The target is a DUF4375 domain-containing protein from Planctomycetaceae.

Target sequence: MSERLEEKTNPLMEAVTSDARWELEDELLVQVLGFTLYGYAFGVGRVIFLMDVEDINASVAGQLAALGVGPKYAQGLVEAAFECFMNEEDQSVHSQLVNIGHSHIASEDLSECVESIFKNTETLREHME

Starting minibinder sequence: MTYHEKLERMLARLKAEGKPENALLIDFAEFQLAFFASVGYDPDEEGAHLPPEEREEYRRRRQ

Computed backbone of the complex, before any changes:
Amino acid sequence: MSERLEEKTNPLMEAVTSDARWELEDELLVQVLGFTLYGYAFGVGRVIFLMDVEDINASVAGQLAALGVGPKYAQGLVEAAFECFMNEEDQSVHSQLVNIGHSHIASEDLSECVESIFKNTETLREHME
Amino acid sequence: MTYHEKLERMLARLKAEGKPENALLIDFAEFQLAFFASVGYDPDEEGAHLPPEEREEYRRRRQ
Repeated sequence: MSERLEEKTNPLMEAVTSDARWELEDELLVQVLGFTLYGYAFGVGRVIFLMDVEDINASVAGQLAALGVGPKYAQGLVEAAFECFMNEEDQSVHSQLVNIGHSHIASEDLSECVESIFKNTETLREHME
Repeated sequence: MTYHEKLERMLARLKAEGKPENALLIDFAEFQLAFFASVGYDPDEEGAHLPPEEREEYRRRRQ
């Protein structure tokens, strides 16, 4: 089950992590990637593959950990993203990132999703600096 | 300056400005700080999102 999900999420992850702008040490970027990836994976897993939520969550947490994110941090991020996604009234930044990822589940080309990850990171970073 | 410190600085600035249009960014920062508390985040350490054994190496490479 998770292998099929990962066949869909791997191209997204590879495109992001092979981009010259990618840096694991950039915690804000990791956050933006994590929430965006979750929305995409949830949509693909639930809508296309009819996976249980627990299996989707475990797959995403495992993918983040495989990138080098701490396992407890990755698990917490997935739990937070799940909470954002389940609350349709939520208009927070984190909920918006999840919804962006979810909006791409039928896309033929994930380049827009990849670009949104980097551009949203820079928009948020400008407010932090 | 750590990621946690940047978030706290941003939150303090936005609250001091008192503009209603900052509500979304205030919420972002408060969400992040609550998240850090829930996962046992070390606010004083750069690379706190990495496993503890990787944080020392990360700091060395950036010095």

All structures and binding outcomes described here were predicted by computation, and none was measured in an experiment.

The first variant combined F28S and L50T and gave a predicted loss relative to the starting design. Phe28, in the binder's second helix, had rested against the target's Val93, His94 and Leu124, while the binder's loop residue Leu50 had touched the target's Leu24. Both mutations replaced a hydrophobic side chain with a smaller, polar one, which probably left less nonpolar surface to bury. The variant could not be placed reliably on the target, so its contacts were unknown, and neither mutation could be singled out.

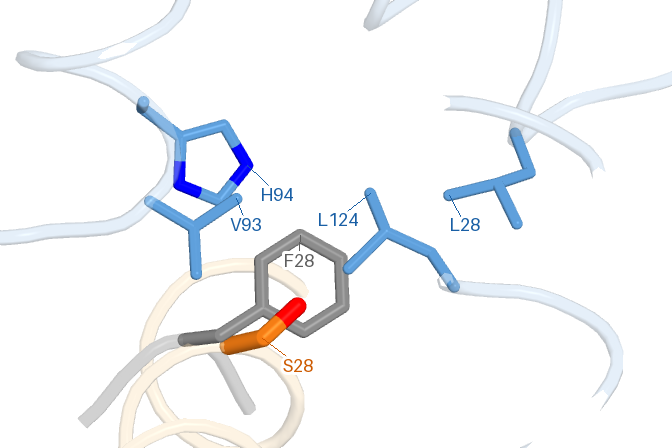
The F28S site with target residues Leu28, Val93, His94 and Leu124; in the close-ups, the old side chain is gray, the new one orange and the target's residues blue. Throughout, dashed lines are the polar contacts of just the one model drawn; the text follows the consensus of the predictions, so the two can differ.

L24Q together with Y58R was predicted to be neutral. In the binder's second helix, Leu24 had lain against the target's Ser92 and Val93, and glutamine exchanged these contacts for a hydrogen bond to the backbone of the target's Gln91. In the third helix, Arg58 kept the tyrosine's contact with the target's Glu25 and added a salt bridge, but the binder's Arg61 lost its own bridge to that glutamate. Each new interaction thus replaced an old one, which may explain the even result. The starting design remained the running best.

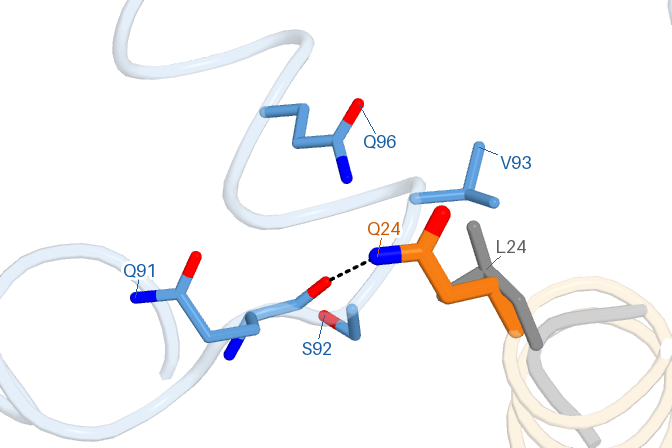
The L24Q site with target residues Gln91, Ser92, Val93 and Gln96.

Pairing Q32L with V39W produced a large predicted loss. Both positions lay in the binder's second helix, where Gln32 had contacted the target's Gln31 and hydrogen-bonded to its His94, and Val39 had sat against the target's Gly76. Leucine cannot form a side-chain hydrogen bond, and tryptophan needs far more room than valine. Either change could have been responsible, and the modelled complex was too uncertain to distinguish them.

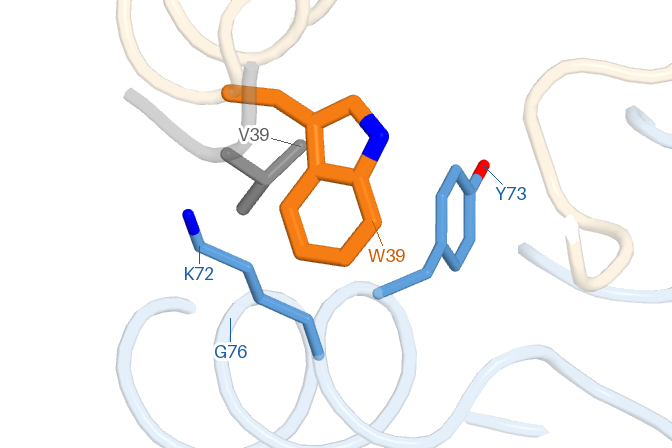
The V39W site with target residues Lys72, Tyr73 and Gly76.

V39I on its own left predicted binding essentially unchanged. Isoleucine keeps the branched, nonpolar character of valine and adds one carbon. The side chain now met the target's Tyr73 instead of Gly76, apparently an even exchange, and the mutation was not carried forward.

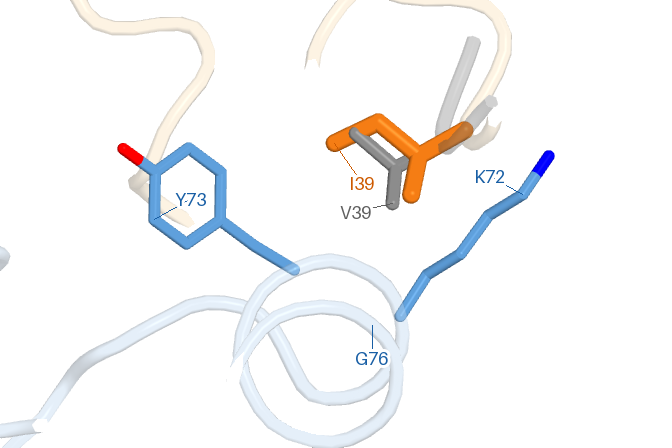
The V39I site with target residues Lys72, Tyr73 and Gly76.

The next variant, L25Y, was predicted to be neutral. Leu25 of the binder's second helix had touched the target's His127, and the larger tyrosine reached Leu124 as well. Elsewhere, the binder's Phe36 gained a contact with the target's Glu27, while the binder's Tyr41 left Glu27 to lie against the target's Lys72 and hydrogen-bond to its backbone. There appeared to be room for a ring at position 25, but the rearranged contacts brought no net advantage.

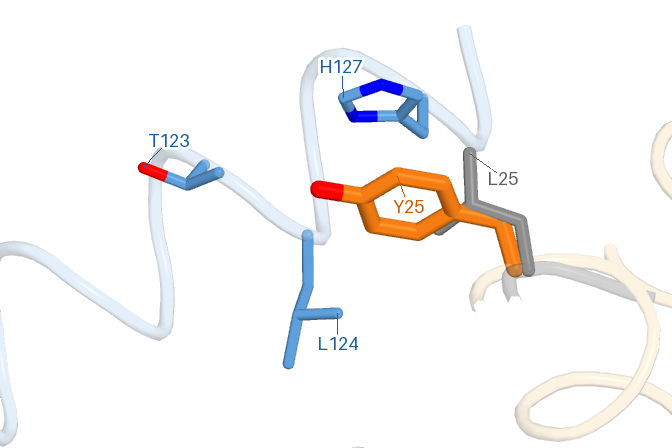
The L25Y site with target residues Thr123, Leu124 and His127.

One position earlier, L24Y was predicted to be deleterious. The binder's leucine had contacted both Ser92 and Val93 of the target, whereas tyrosine retained only Val93. Unlike the glutamine tried here before, it made no hydrogen bond in compensation. The rigid ring may have fitted this edge of the site less well than a smaller or more flexible side chain.

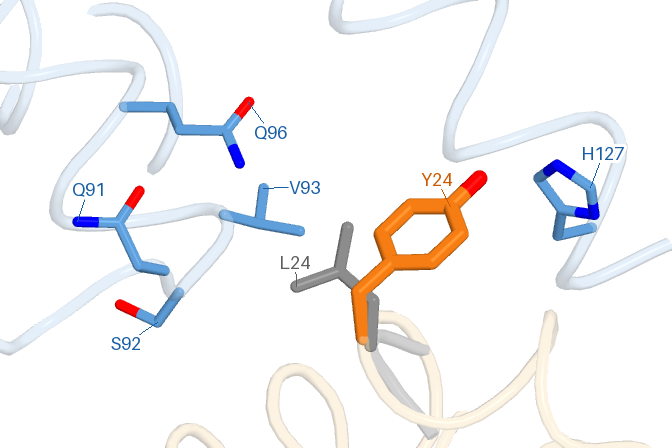
The L24Y site with target residues Gln91, Ser92, Val93, Gln96 and His127.

D27T gave a predicted loss. Asp27, in the binder's second helix, had made no persistent contact with the target, and threonine only grazed the target's Ser92. The clearer changes lay in the binder's loop, where Tyr41 stopped resting against the target's Glu27 and His49 lost its hydrogen bond to the same residue. The effect may therefore have been indirect. Threonine removes a negative charge and, being branched close to the backbone, tends to suit helices poorly, although the contacts did not show how either property would affect the loop.

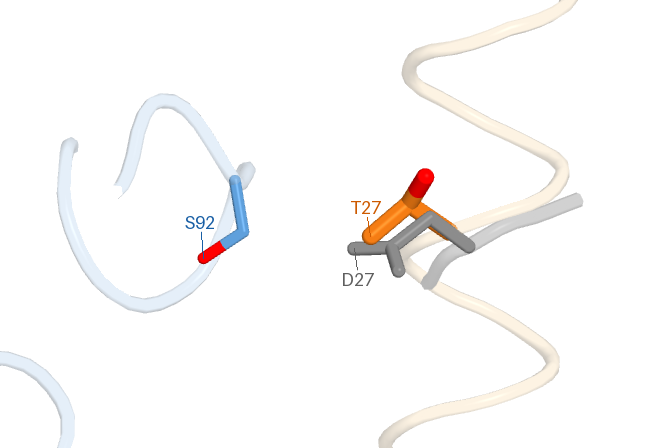
The D27T site with target residue Ser92.

Y3R and L50Y together were predicted to be strongly deleterious. Tyr3, in the binder's first helix, had covered the target's Glu27, Leu28 and Met128, and the binder's Leu50 had met the target's Leu24. Arginine might in principle pair with the glutamate, but it offers no aromatic ring to the nonpolar neighbors, while tyrosine at position 50 demands more space than leucine. No dependable binding arrangement emerged, and the loss could not be divided between the mutations.

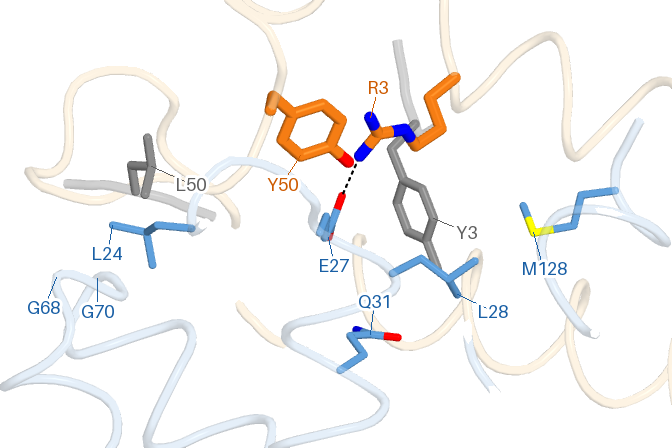
The Y3R and L50Y sites with target residues Leu24, Glu27, Leu28, Gln31, Gly68, Gly70 and Met128.

The single mutation F28M brought a large predicted loss. The binder's phenylalanine had fitted against the target's Val93, His94 and Leu124, and with methionine in its place the position of the binder became uncertain. Because methionine is also hydrophobic, nonpolar character alone seemed insufficient. The site probably needed the broad, rigid face of the ring, a reading consistent with the earlier variant containing F28S.

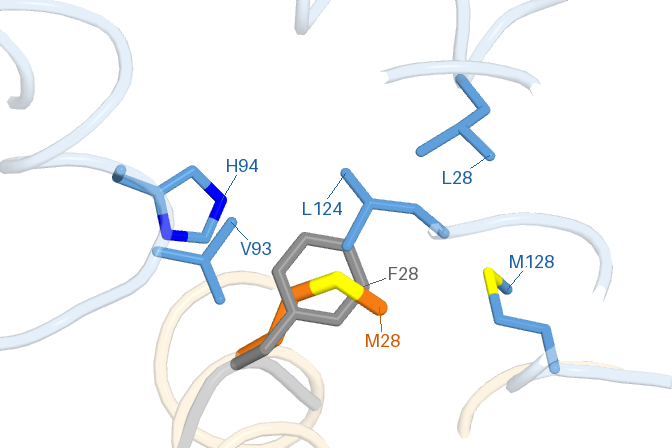
The F28M site with target residues Leu28, Val93, His94, Leu124 and Met128.

Combining P51S with Y58R yielded a large predicted gain. Pro51, in the binder's loop, had leaned on the target's Val69 and Gly70, whereas Ser51 formed a backbone-to-backbone hydrogen bond with the target's Gly68. Serine has the backbone NH that proline lacks and allows the chain more freedom, which may have helped the two loops meet. Arg58 again took over the salt bridge to the target's Glu25 from the binder's Arg61. In addition, the binder's Glu54 gained contacts with the target's Leu24 and Gly68, and its Phe36 reached the target's Glu27, although its Gln32 lost the hydrogen bond to the target's His94.

The earlier neutral variant containing Y58R hinted that Ser51 mattered, but that variant had also carried L24Q, and neither of the present mutations was tried alone. The gain therefore belonged to the pair, and both were carried forward in the new running best.

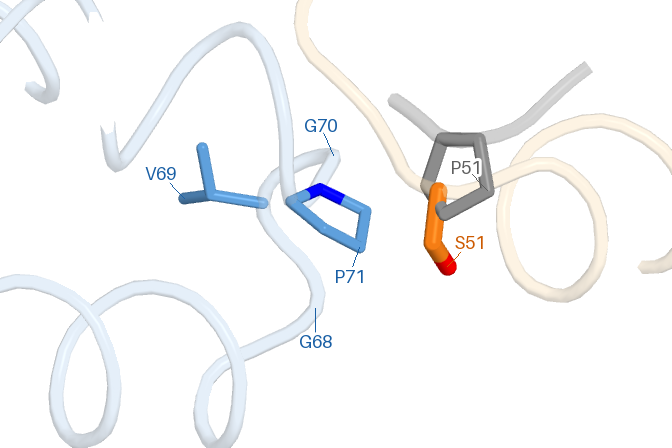
The P51S site with target residues Gly68, Val69, Gly70 and Pro71.

Against this running best, R9K with Y41F showed a large predicted loss. Arg9 of the binder's first helix had only brushed the target's Met128, and lysine made no lasting contact. The binder's Tyr41 had hydrogen-bonded to the target's Glu27 and lain against both Glu27 and Tyr73. Phenylalanine, which lacks the hydroxyl, kept only a faint contact with Glu27, and the binder's Val39 lost a contact it had by then made with Tyr73. New hydrogen bonds from the binder's Gln32 to the target's His94, and from Ser51 to the target's Gly68 backbone, did not make up the difference. The missing hydroxyl was a plausible cause, though a contribution from R9K could not be excluded.

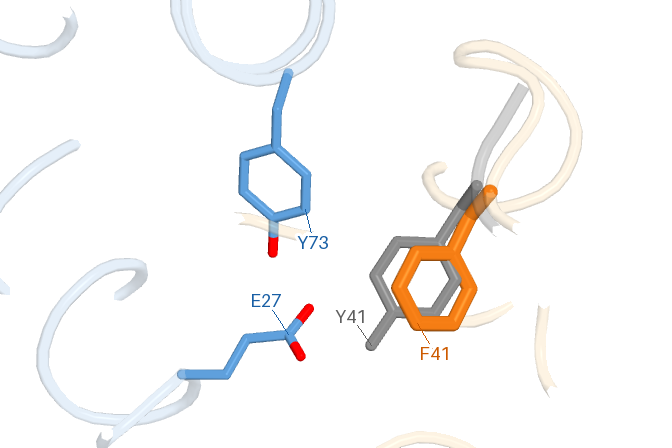
The Y41F site with target residues Glu27 and Tyr73.

D27E made no appreciable difference to predicted binding. The binder's longer side chain reached the target's Ser92 more fully than aspartate had, but it also brought its negative charge near the target's Asp90, and the binder's Glu54 lost contact with the target's Gly68. Better contact and charge repulsion may have offset each other. Unlike threonine, glutamate preserved the charge and is well suited to a helix, which could explain why it was tolerated. It was not retained.

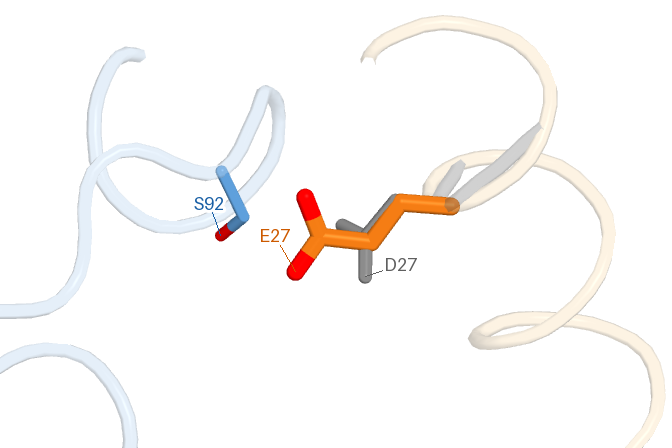
The D27E site with target residue Ser92.

Y41R was predicted to be neutral. The binder's arginine stayed against the target's Glu27 and replaced the tyrosine's hydrogen bond with a salt bridge, while giving up the contact with the target's Tyr73. The binder's Gln32 gained hydrogen bonds to the target's Gln31 and His94, and its Glu54 lost contact with the target's Gly68. Set beside the variant containing Y41F, this suggested that a polar partner for Glu27 mattered more here than an aromatic ring. The running best kept Tyr41.

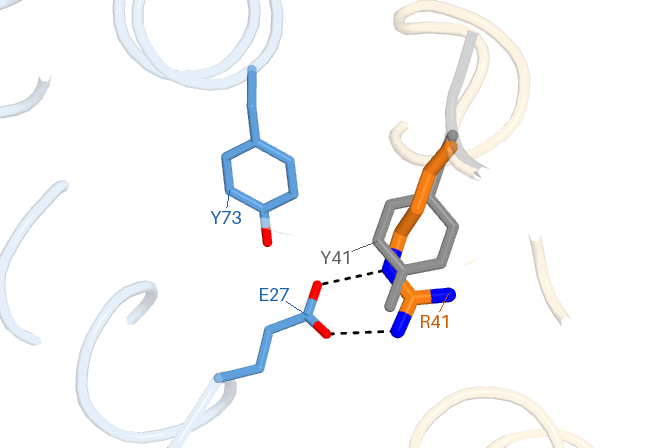
The Y41R site with target residues Glu27 and Tyr73.

A large predicted loss followed from F35I. The binder's Phe35, in the second helix, had spanned the target's Tyr73, Gly76 and Leu77, but isoleucine contacted the target's own Phe35 and Ala80 instead. The binder's Phe36 shifted from the target's Glu27 to Tyr73, and its Gln32 gained hydrogen bonds to the target's Gln31 and His94, without rescuing the variant. A glycine leaves an open patch on a helix that a flat ring can cover closely, and the shorter, branched isoleucine probably could not fill that space.

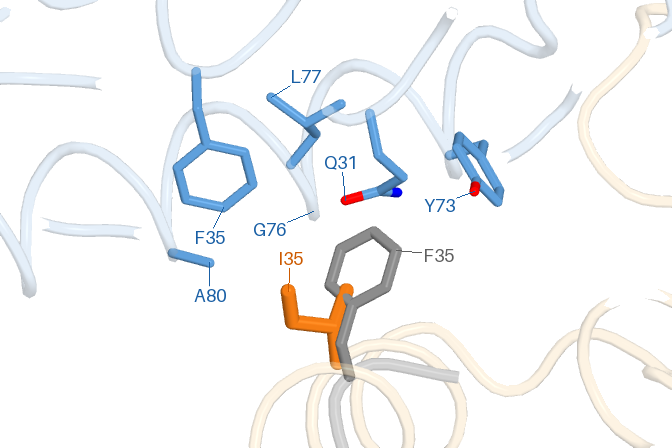
The F35I site with target residues Gln31, Phe35, Tyr73, Gly76, Leu77 and Ala80.

At the adjacent position, F36L was predicted to be beneficial. The binder's Phe36 had lain against the target's Glu27, whereas leucine settled against Tyr73, and the binder's Gln32 formed hydrogen bonds to the target's Gln31 and His94. An aromatic ring is likely a better neighbor for a nonpolar side chain than a charged glutamate is. The Gln32 bonds may have helped, but they had also appeared in neutral and deleterious variants and could not explain the gain alone. F36L joined P51S and Y58R in the running best.

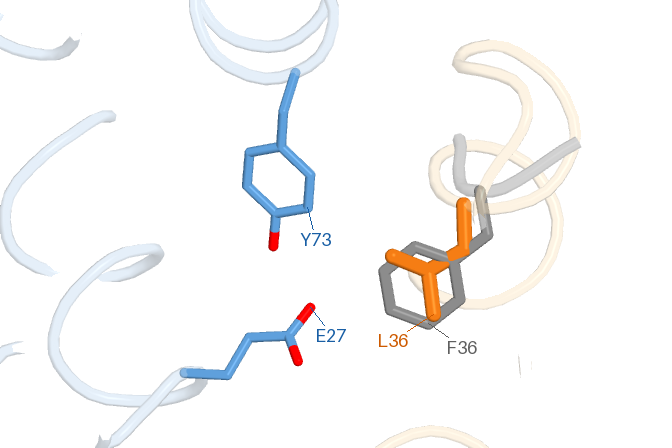
The F36L site with target residues Glu27 and Tyr73.

On this background, Y41R combined with E54D was predicted to be strongly deleterious. The binder's Arg41 again formed a salt bridge with the target's Glu27 and lacked the tyrosine's contact with Tyr73. In the binder's third helix, Glu54 had rested against the target's Leu24, but the shorter aspartate only skimmed Leu24 and Gly68. Y41R had been neutral before Leu36 was present, so the loss could have come from E54D, from the changed background or from the combination.

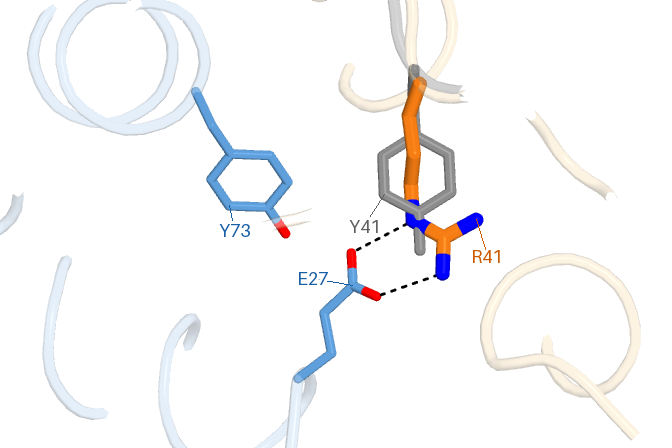
The Y41R site with target residues Glu27 and Tyr73.

E54D alone gave a clear predicted loss, though a smaller one than the pair. The binder's Asp54 again made only glancing contact with the target's Leu24 and Gly68. Since the charge was unchanged, the likely explanation was that glutamate's extra methylene was needed to reach the leucine, and aspartate's weaker preference for helices may have added to the cost. The comparison suggested that Y41R carried a further penalty in this setting, despite having been tolerated earlier.

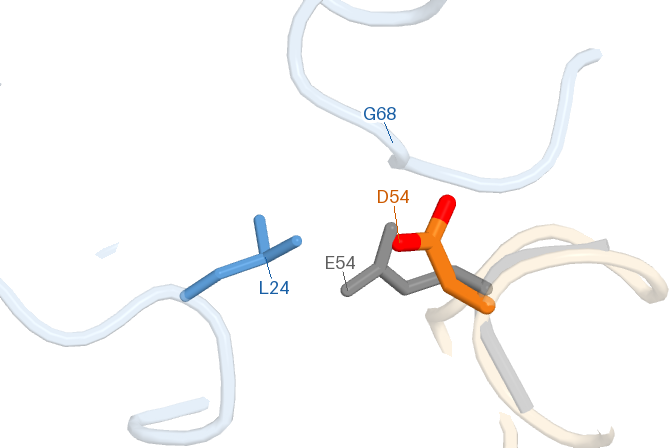
The E54D site with target residues Leu24 and Gly68.

The best design overall carried F36L, P51S and Y58R. It showed a large predicted gain over the starting design, and its interface was modelled with confidence.

Final sequence: MTYHEKLERMLARLKAEGKPENALLIDFAEFQLAFLASVGYDPDEEGAHLSPEEREERRRRRQ

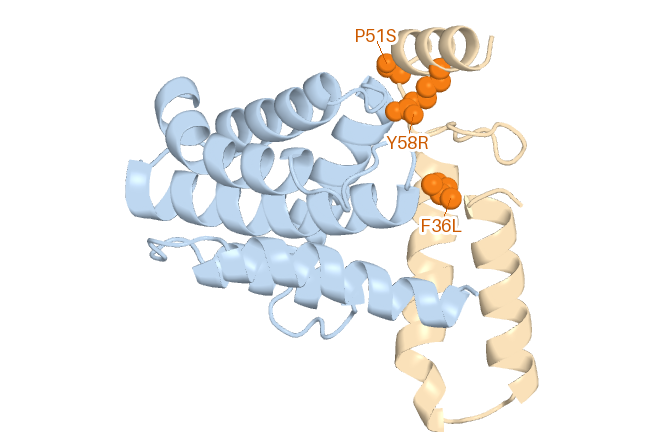
The whole final complex, with the target in pale blue, the binder in pale orange and the side chains that differ from the start as orange spheres.

For this target, the predictions favored a binder whose second helix presented aromatic rings to the target's helical surface: Phe28 against Val93, His94 and Leu124, and Phe35 against Tyr73, Gly76 and Leu77. The binder's Phe31 lay between them, against the target's Phe35, Ala80, Cys84 and His94, but was never varied. Around this core, the preferred design placed leucine at position 36 and a small branched side chain at 39 beside the target's Tyr73, with Gln32 hydrogen-bonding to the target's Gln31 and His94. Tyr3, Leu7 and Met10 of the first helix covered the target's Met128, although their individual contributions were not isolated.

At the more polar end of the site, the predictions favored hydrogen-bonding partners for the target's Glu27, supplied by Tyr41 and the unvaried His49. They also favored Ser51 and Arg58 as a pair, meeting the target's Gly68 backbone and Glu25 respectively, and a glutamate at position 54 long enough to reach the target's Leu24. They argued against replacing Phe28 or Phe35 with aliphatic side chains, and against tyrosine at binder position 24, threonine at 27 and aspartate at 54. With less certainty, because the evidence came from double mutants, they also discouraged removing the Tyr41 hydroxyl, placing tryptophan at 39, or replacing Tyr3, Gln32 or Leu50.